# Fitting a minibinder to the charged face of a cyclodiphosphate synthase

The site on 2-C-methyl-D-erythritol 2,4-cyclodiphosphate synthase from Petrotogaceae mixes hydrophobic side chains with lysines and glutamates across helices and loops. A 90-residue minibinder has to cover the nonpolar surface without stranding the charges around it. All structures and binding outcomes here are computed predictions, not assay measurements.

Target sequence: MFRVGFGYDVHPFEKGKKLYLGGIEVNSDLGLKGHSDGDVLIHSIIDALLGACGYENIGELFPETEEYKNIDSKILLKKTMEKLSNIKIINIDTTVVTSYVKINKYKTEMKELLSKLMRISPSQVNIKGKSGNSLGIGGKNEGIEAYCVVLIECGE

Starting binder, the first lead: MIKLKGEIEMGENKIEKAELLEMVVDEKNKKVYLKIKKDGKEYEGEVDLSQLYKENGKYQLIVILDVKEKGKKKTKKVIILADDLEEEEN

Co-folded model of the target and the binder:
Amino acid sequence: MFRVGFGYDVHPFEKGKKLYLGGIEVNSDLGLKGHSDGDVLIHSIIDALLGACGYENIGELFPETEEYKNIDSKILLKKTMEKLSNIKIINIDTTVVTSYVKINKYKTEMKELLSKLMRISPSQVNIKGKSGNSLGIGGKNEGIEAYCVVLIECGE
Amino acid sequence: MIKLKGEIEMGENKIEKAELLEMVVDEKNKKVYLKIKKDGKEYEGEVDLSQLYKENGKYQLIVILDVKEKGKKKTKKVIILADDLEEEEN
Repeated sequence: MFRVGFGYDVHPFEKGKKLYLGGIEVNSDLGLKGHSDGDVLIHSIIDALLGACGYENIGELFPETEEYKNIDSKILLKKTMEKLSNIKIINIDTTVVTSYVKINKYKTEMKELLSKLMRISPSQVNIKGKSGNSLGIGGKNEGIEAYCVVLIECGE
Repeated sequence: MIKLKGEIEMGENKIEKAELLEMVVDEKNKKVYLKIKKDGKEYEGEVDLSQLYKENGKYQLIVILDVKEKGKKKTKKVIILADDLEEEEN
């Protein structure tokens, strides 16, 4: 059975914090504010995977306990894949909206890392950058937005 | 200082099995030092201790970092994955 999942995440900028996108430290004067490392791209992917599997939110897989506090988003993605059973990822398509950071020079590294964590080929992961055309959160440099659509095949 | 042992993977464009020669946790300086062998070549690198994740008595490391091949000045950026690392007994 094929299922589609959709994920969205957004975080505001925070001065003096490292910027992580797709598990990659991106050269930037600003990072993303949040409880975690603020990796909106990984968070959108996790949301999409959960949605395809019928979970409401990340808390169903990872209750907010001391064990998961401040967890690295890369580790959280790996743990998400370990907890999701009987799924085969067909493809993942993502969009990162930012006028502040050019993500093109990081795409190869992002695809390699993300695909390894999800046990798929880099060719199954697509990452698109959009400026937001001076509109909205990403376009007006208020933060970075990420969208993810995933297609999975799951057992009955 | 604490030394860690276990299996490790490393690569630029393709992440493959590598040999972990030494991994040392320096709590005082908040660093983790790595020595790795792959394809007959030895590499050294370091990461912030904050990137080392501990759970259930075992450690995990998932990073992209610049490593230096032994005997060369130039660095290269690699992805390093390590699961189920354990403390080495003295």

Every mutation is in the binder, and each candidate is built on and compared with the current lead.

## I to Y at position 79, D to S at position 83

This candidate ranks lower and has no reliable modelled pose. In the lead, I79 on strand 8 rests against target E112 and L113, while loop residue D83 forms a salt bridge with target K78. Either the bulkier ring or the lost charge could be responsible.

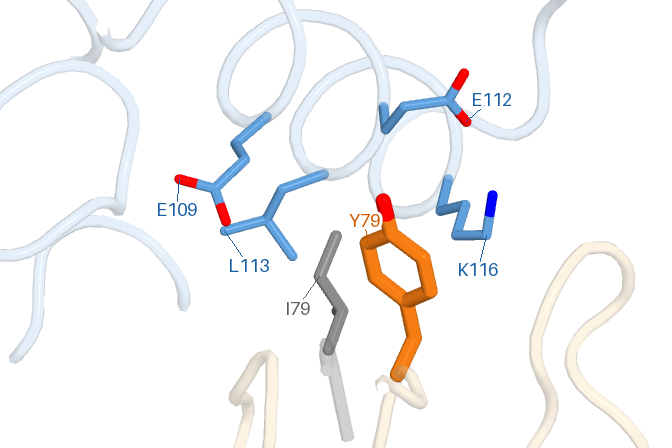
I to Y at position 79 near target E109, E112, L113 and K116, with the old side chain gray, the new one orange and target residues blue. Each close-up shows one of several predicted models, with close polar atoms joined by dashes; the discussion ignores those that don't recur across predictions.

## K to Y at position 77, L to E at position 81

Together these strand 8 mutations are predicted to diminish binding sharply, leaving the docking uncertain. Binder K77 originally grazes target E109, and L81 lies against target K116. Removing a positive charge near a glutamate may hurt, as may replacing a hydrophobic side chain with an acid.

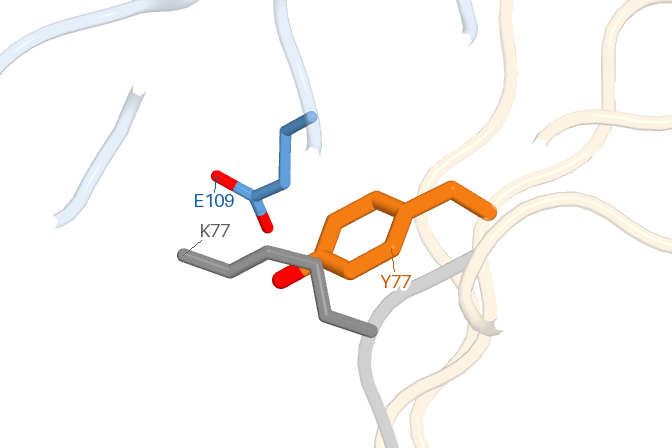
K to Y at position 77 beside target E109, overlaid on the earlier pose.

## G to S at position 11

The serine variant is a better predicted binder and becomes the current lead. Glycine on strand 2 makes no persistent target contact, whereas serine reaches target K116. That added contact may help, as may a residue better suited to a strand. Elsewhere, binder D48 now sits near the like charge of target E25.

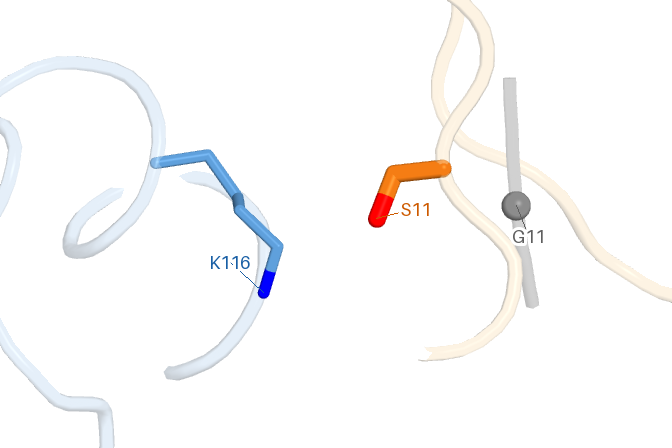
G to S at position 11 beside target K116.

## S to Y at position 50, V to Q at position 63

The pair is predicted to bind more weakly. Loop residue S50 only brushes target K18 and Y20, and tyrosine hydrogen-bonds to both. On strand 7, position 63 skims target K74 before and after. However, binder D48 loses its salt bridge to target K18, along with its unfavorable approach to E25, and binder I62 loses its backbone hydrogen bond to target K74. The new bonds apparently do not repay those losses.

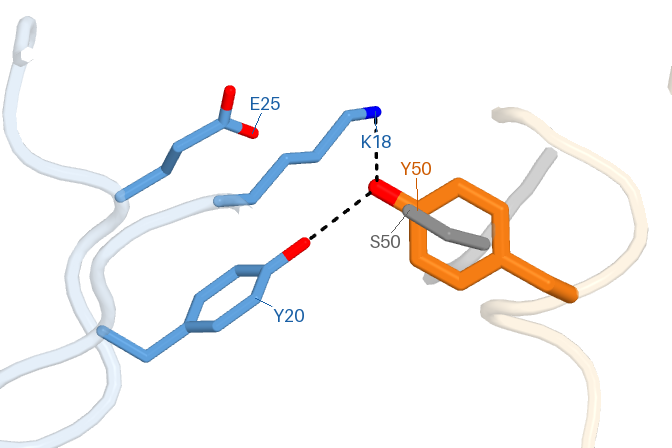
S to Y at position 50 with target K18, Y20 and E25.

## D to S at position 48, S to H at position 50

This candidate ranks far lower, with no dependable placement on the target. Serine on strand 5 relieves the repulsion between binder D48 and target E25 but gives up the salt bridge to target K18. That loss is a plausible cause, though the larger histidine near target K18 and Y20 may contribute.

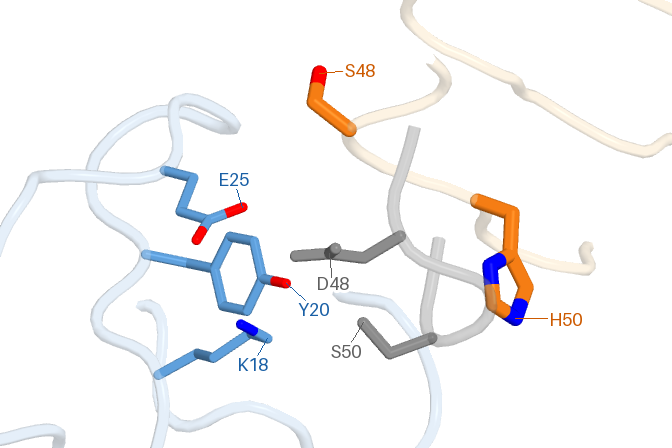
D to S at position 48 and S to H at position 50 near target K18, Y20 and E25, overlaid on the earlier pose.

## I to V at position 15, E to Q at position 55, I to M at position 62

The combination is a much poorer predicted binder, and its pose is unresolved. In the lead, loop residue I15 leans on target K116. E55 on strand 6 pairs with target K79, despite lying near target E67, and I62 on strand 7 nestles against target K74, I75 and L117. With all of these altered, no single mutation can be blamed.

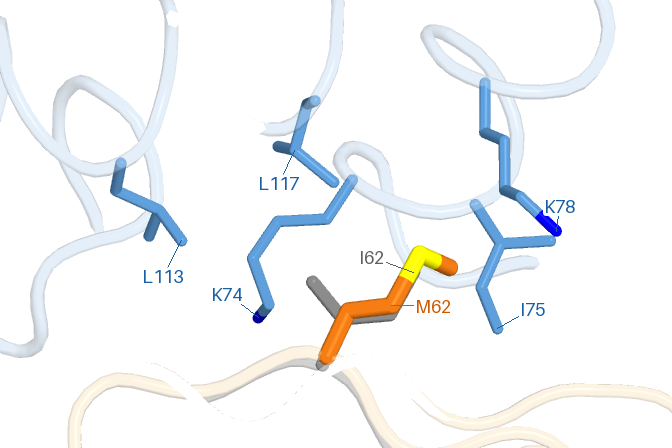
I to M at position 62 among target K74, I75, K78, L113 and L117.

## Q to R at position 60

Arginine is predicted to diminish binding greatly, and no credible pose emerges. Binder Q60 on strand 7 lies against target I75 and hydrogen-bonds to target K78. Arginine cannot accept a hydrogen bond from lysine through its side chain, and its positive charge probably repels K78.

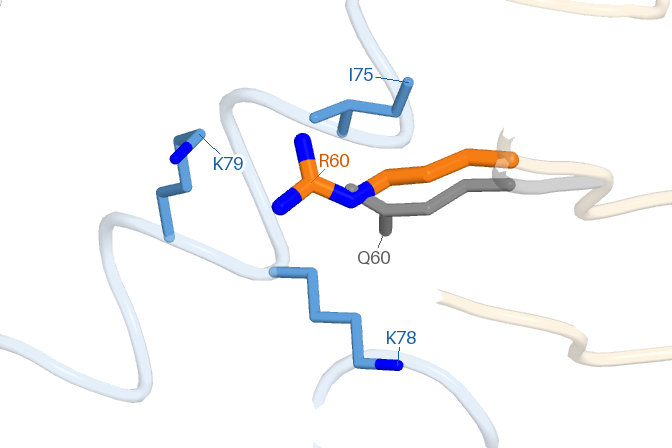
Q to R at position 60 near target I75, K78 and K79.

## I to K at position 62

This candidate is predicted to bind far more weakly and cannot be placed with confidence. Binder I62 covers target I75, L117 and part of K74, with a backbone hydrogen bond to that lysine. The mutation likely forces a charge into a hydrophobic patch already flanked by positive residues.

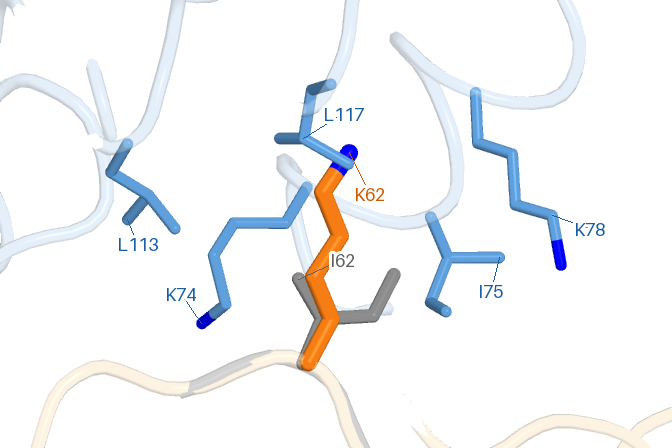
I to K at position 62 among target K74, I75, K78, L113 and L117, overlaid on the earlier pose.

## I to N at position 15, I to N at position 79

The double asparagine variant ranks lower. Position 15 lets go of target K116, while position 79 keeps K116 but loses target E112 and L113. Binder I64 gains contact with target L113, and D83 with target K78, but the D48 salt bridge and binder K77's contact with target E109 disappear. Polar amides seem to replace the nonpolar packing poorly.

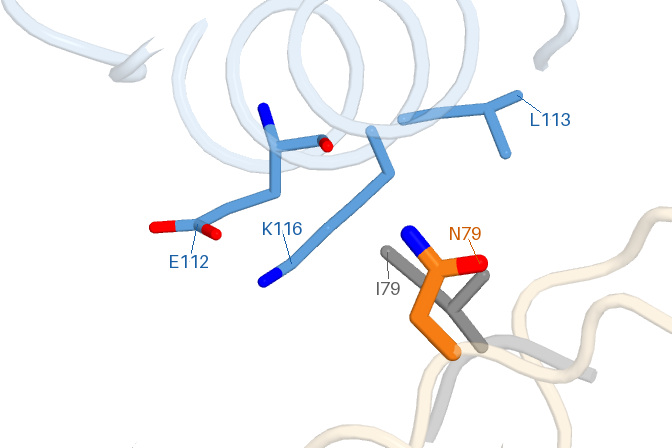
I to N at position 79 beside target E112, L113 and K116.

## I to H at position 64

Histidine makes a much poorer predicted binder, without a trustworthy pose. Binder I64 on strand 7 sits against target I24 and E109. A rigid, polar ring may fit that space less well than an aliphatic chain.

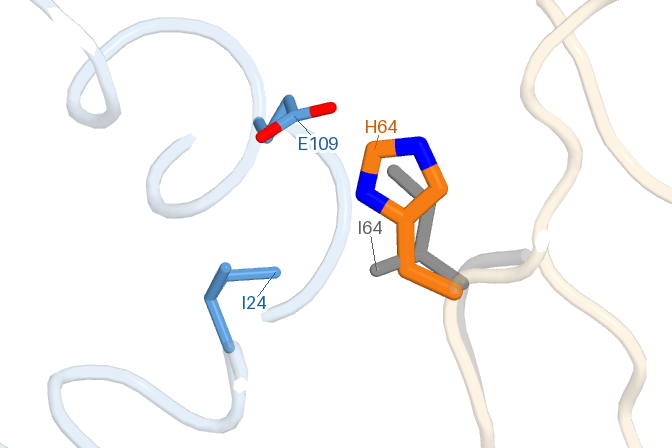
I to H at position 64 near target I24 and E109, overlaid on the earlier pose.

## I to L at position 15, I to M at position 64, L to M at position 81

These mutations are predicted to boost binding, and all join the current lead. Binder L81 has no lasting target contact in the preceding lead, whereas M81 reaches target L117. M64 preserves the contacts with target I24 and E109, while L15 only grazes target K116 and R119. The new hydrophobic contact is a reasonable explanation, but no candidate isolates it.

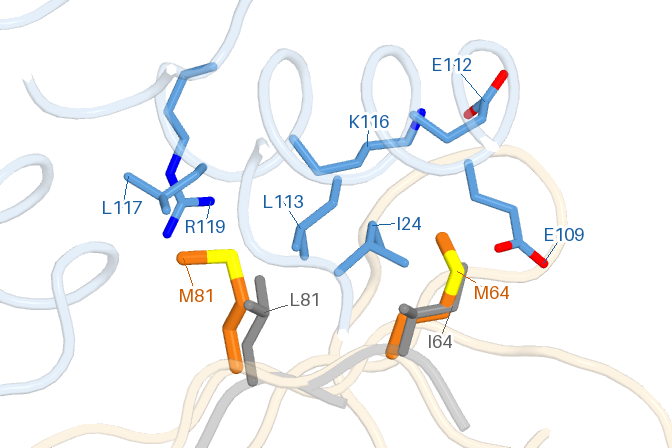
I to M at position 64 and L to M at position 81, with target I24, E109, L113, K116 and L117.

## S to D at position 50, K to P at position 74

This candidate ranks far higher and takes over as the current lead. Aspartate turns a glancing contact with target K18 and Y20 into a salt bridge with K18, and neighboring binder Q51 settles against Y20. Binder position 74, in a loop, makes no sustained target contact as either residue. The charge pair probably helps, although proline could also contribute by stiffening its loop.

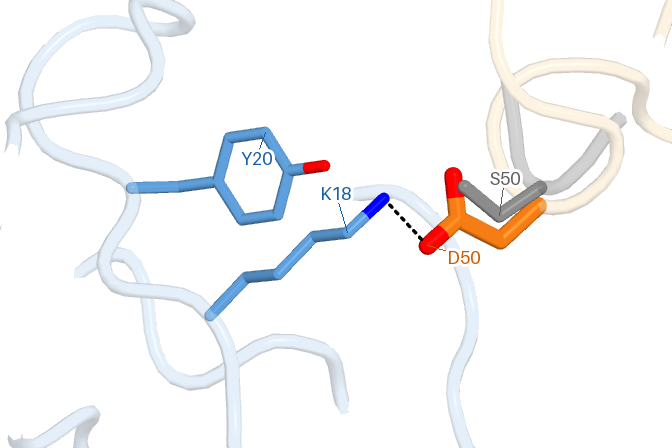
S to D at position 50 beside target K18 and Y20.

## L to V at position 15, V to R at position 63

The result is a poorer predicted binder. Arginine replaces faint contacts with target K74 and L113 with a salt bridge to target E25. Position 15 lies against target K116 before and after, and binder S11 regains contact there, but binder M81 leaves target L117. That lost packing may outweigh the new charge pair.

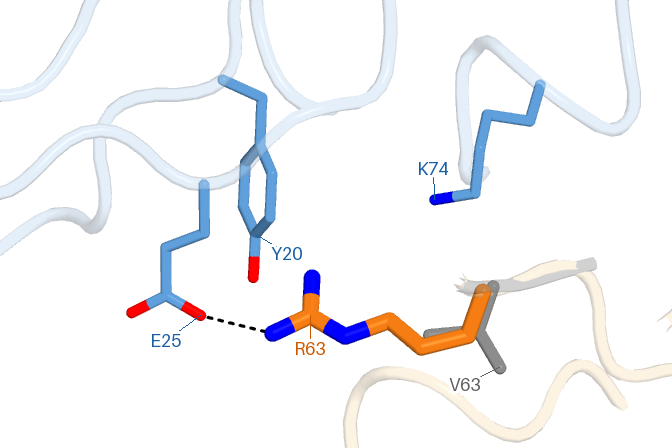
V to R at position 63 with target Y20, E25 and K74.

## Q to E at position 51

Glutamate is predicted to diminish binding severely, with no convincing pose. Binder loop residue Q51 rests on target Y20 and hydrogen-bonds to both Y20 and target K74. Glutamate keeps the shape but loses the amide's hydrogen-bond donor and adds charge near target D72, either of which may matter.

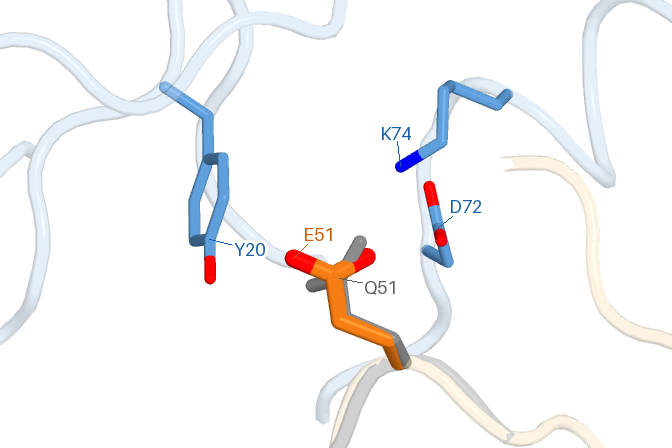
Q to E at position 51 near target Y20, D72 and K74, overlaid on the earlier pose.

## Q to K at position 51, I to D at position 62

The pair ranks far lower, and its docking is again uncertain. Lysine removes the amide that bonds to target Y20 and K74, while aspartate puts a charge where isoleucine covers target K74, I75, K78 and L117. Both positions appear to prefer neutral residues, consistent with their earlier single mutations.

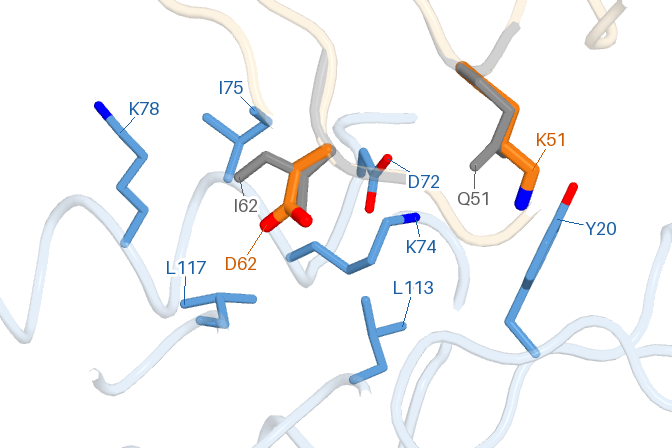
Q to K at position 51 and I to D at position 62 near target Y20, K74, I75 and L117, overlaid on the earlier pose.

## The resulting design

The best design carries S11, L15, D50, M64, P74 and M81. It ranks far higher than the start, and its predicted interface is confident.

Final binder: MIKLKGEIEMSENKLEKAELLEMVVDEKNKKVYLKIKKDGKEYEGEVDLDQLYKENGKYQLIVMLDVKEKGKKPTKKVIIMADDLEEEEN

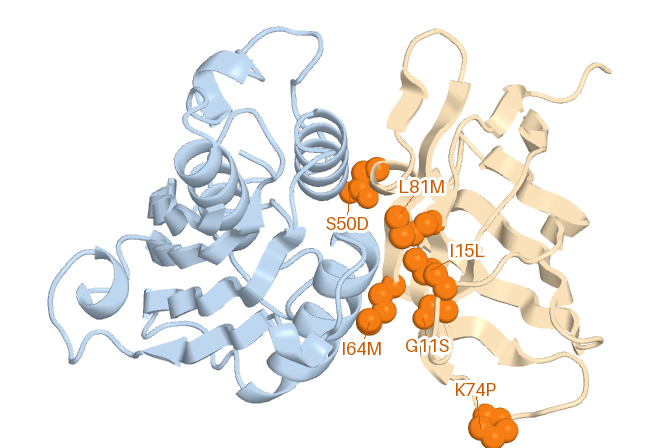
The final complex, with the target pale blue, the binder pale orange and side chains that differ from the start as orange spheres.

## What this target wants from a binder

The predictions favor a nonpolar center: binder I62 on target I75 and L117, M64 on I24, I79 on L113, M81 on L117 and L15 along K116. Binder Y53, never varied, covers target I71 and I75.

Around this center, they favor acids facing target lysines: binder D48 and D50 at K18, E55 at K79 and D83 at K78. Binder E9 also pairs with target R119, and binder K77 with target E109. Neutral glutamines suit position 51, bonding to target Y20 and K74, and position 60, bonding to target K78.

The clearest things to avoid, each tested alone, are glutamate at position 51, arginine at 60, lysine at 62 and histidine at 64. Candidates that gain a hydrogen bond or salt bridge while losing established contacts also rank lower.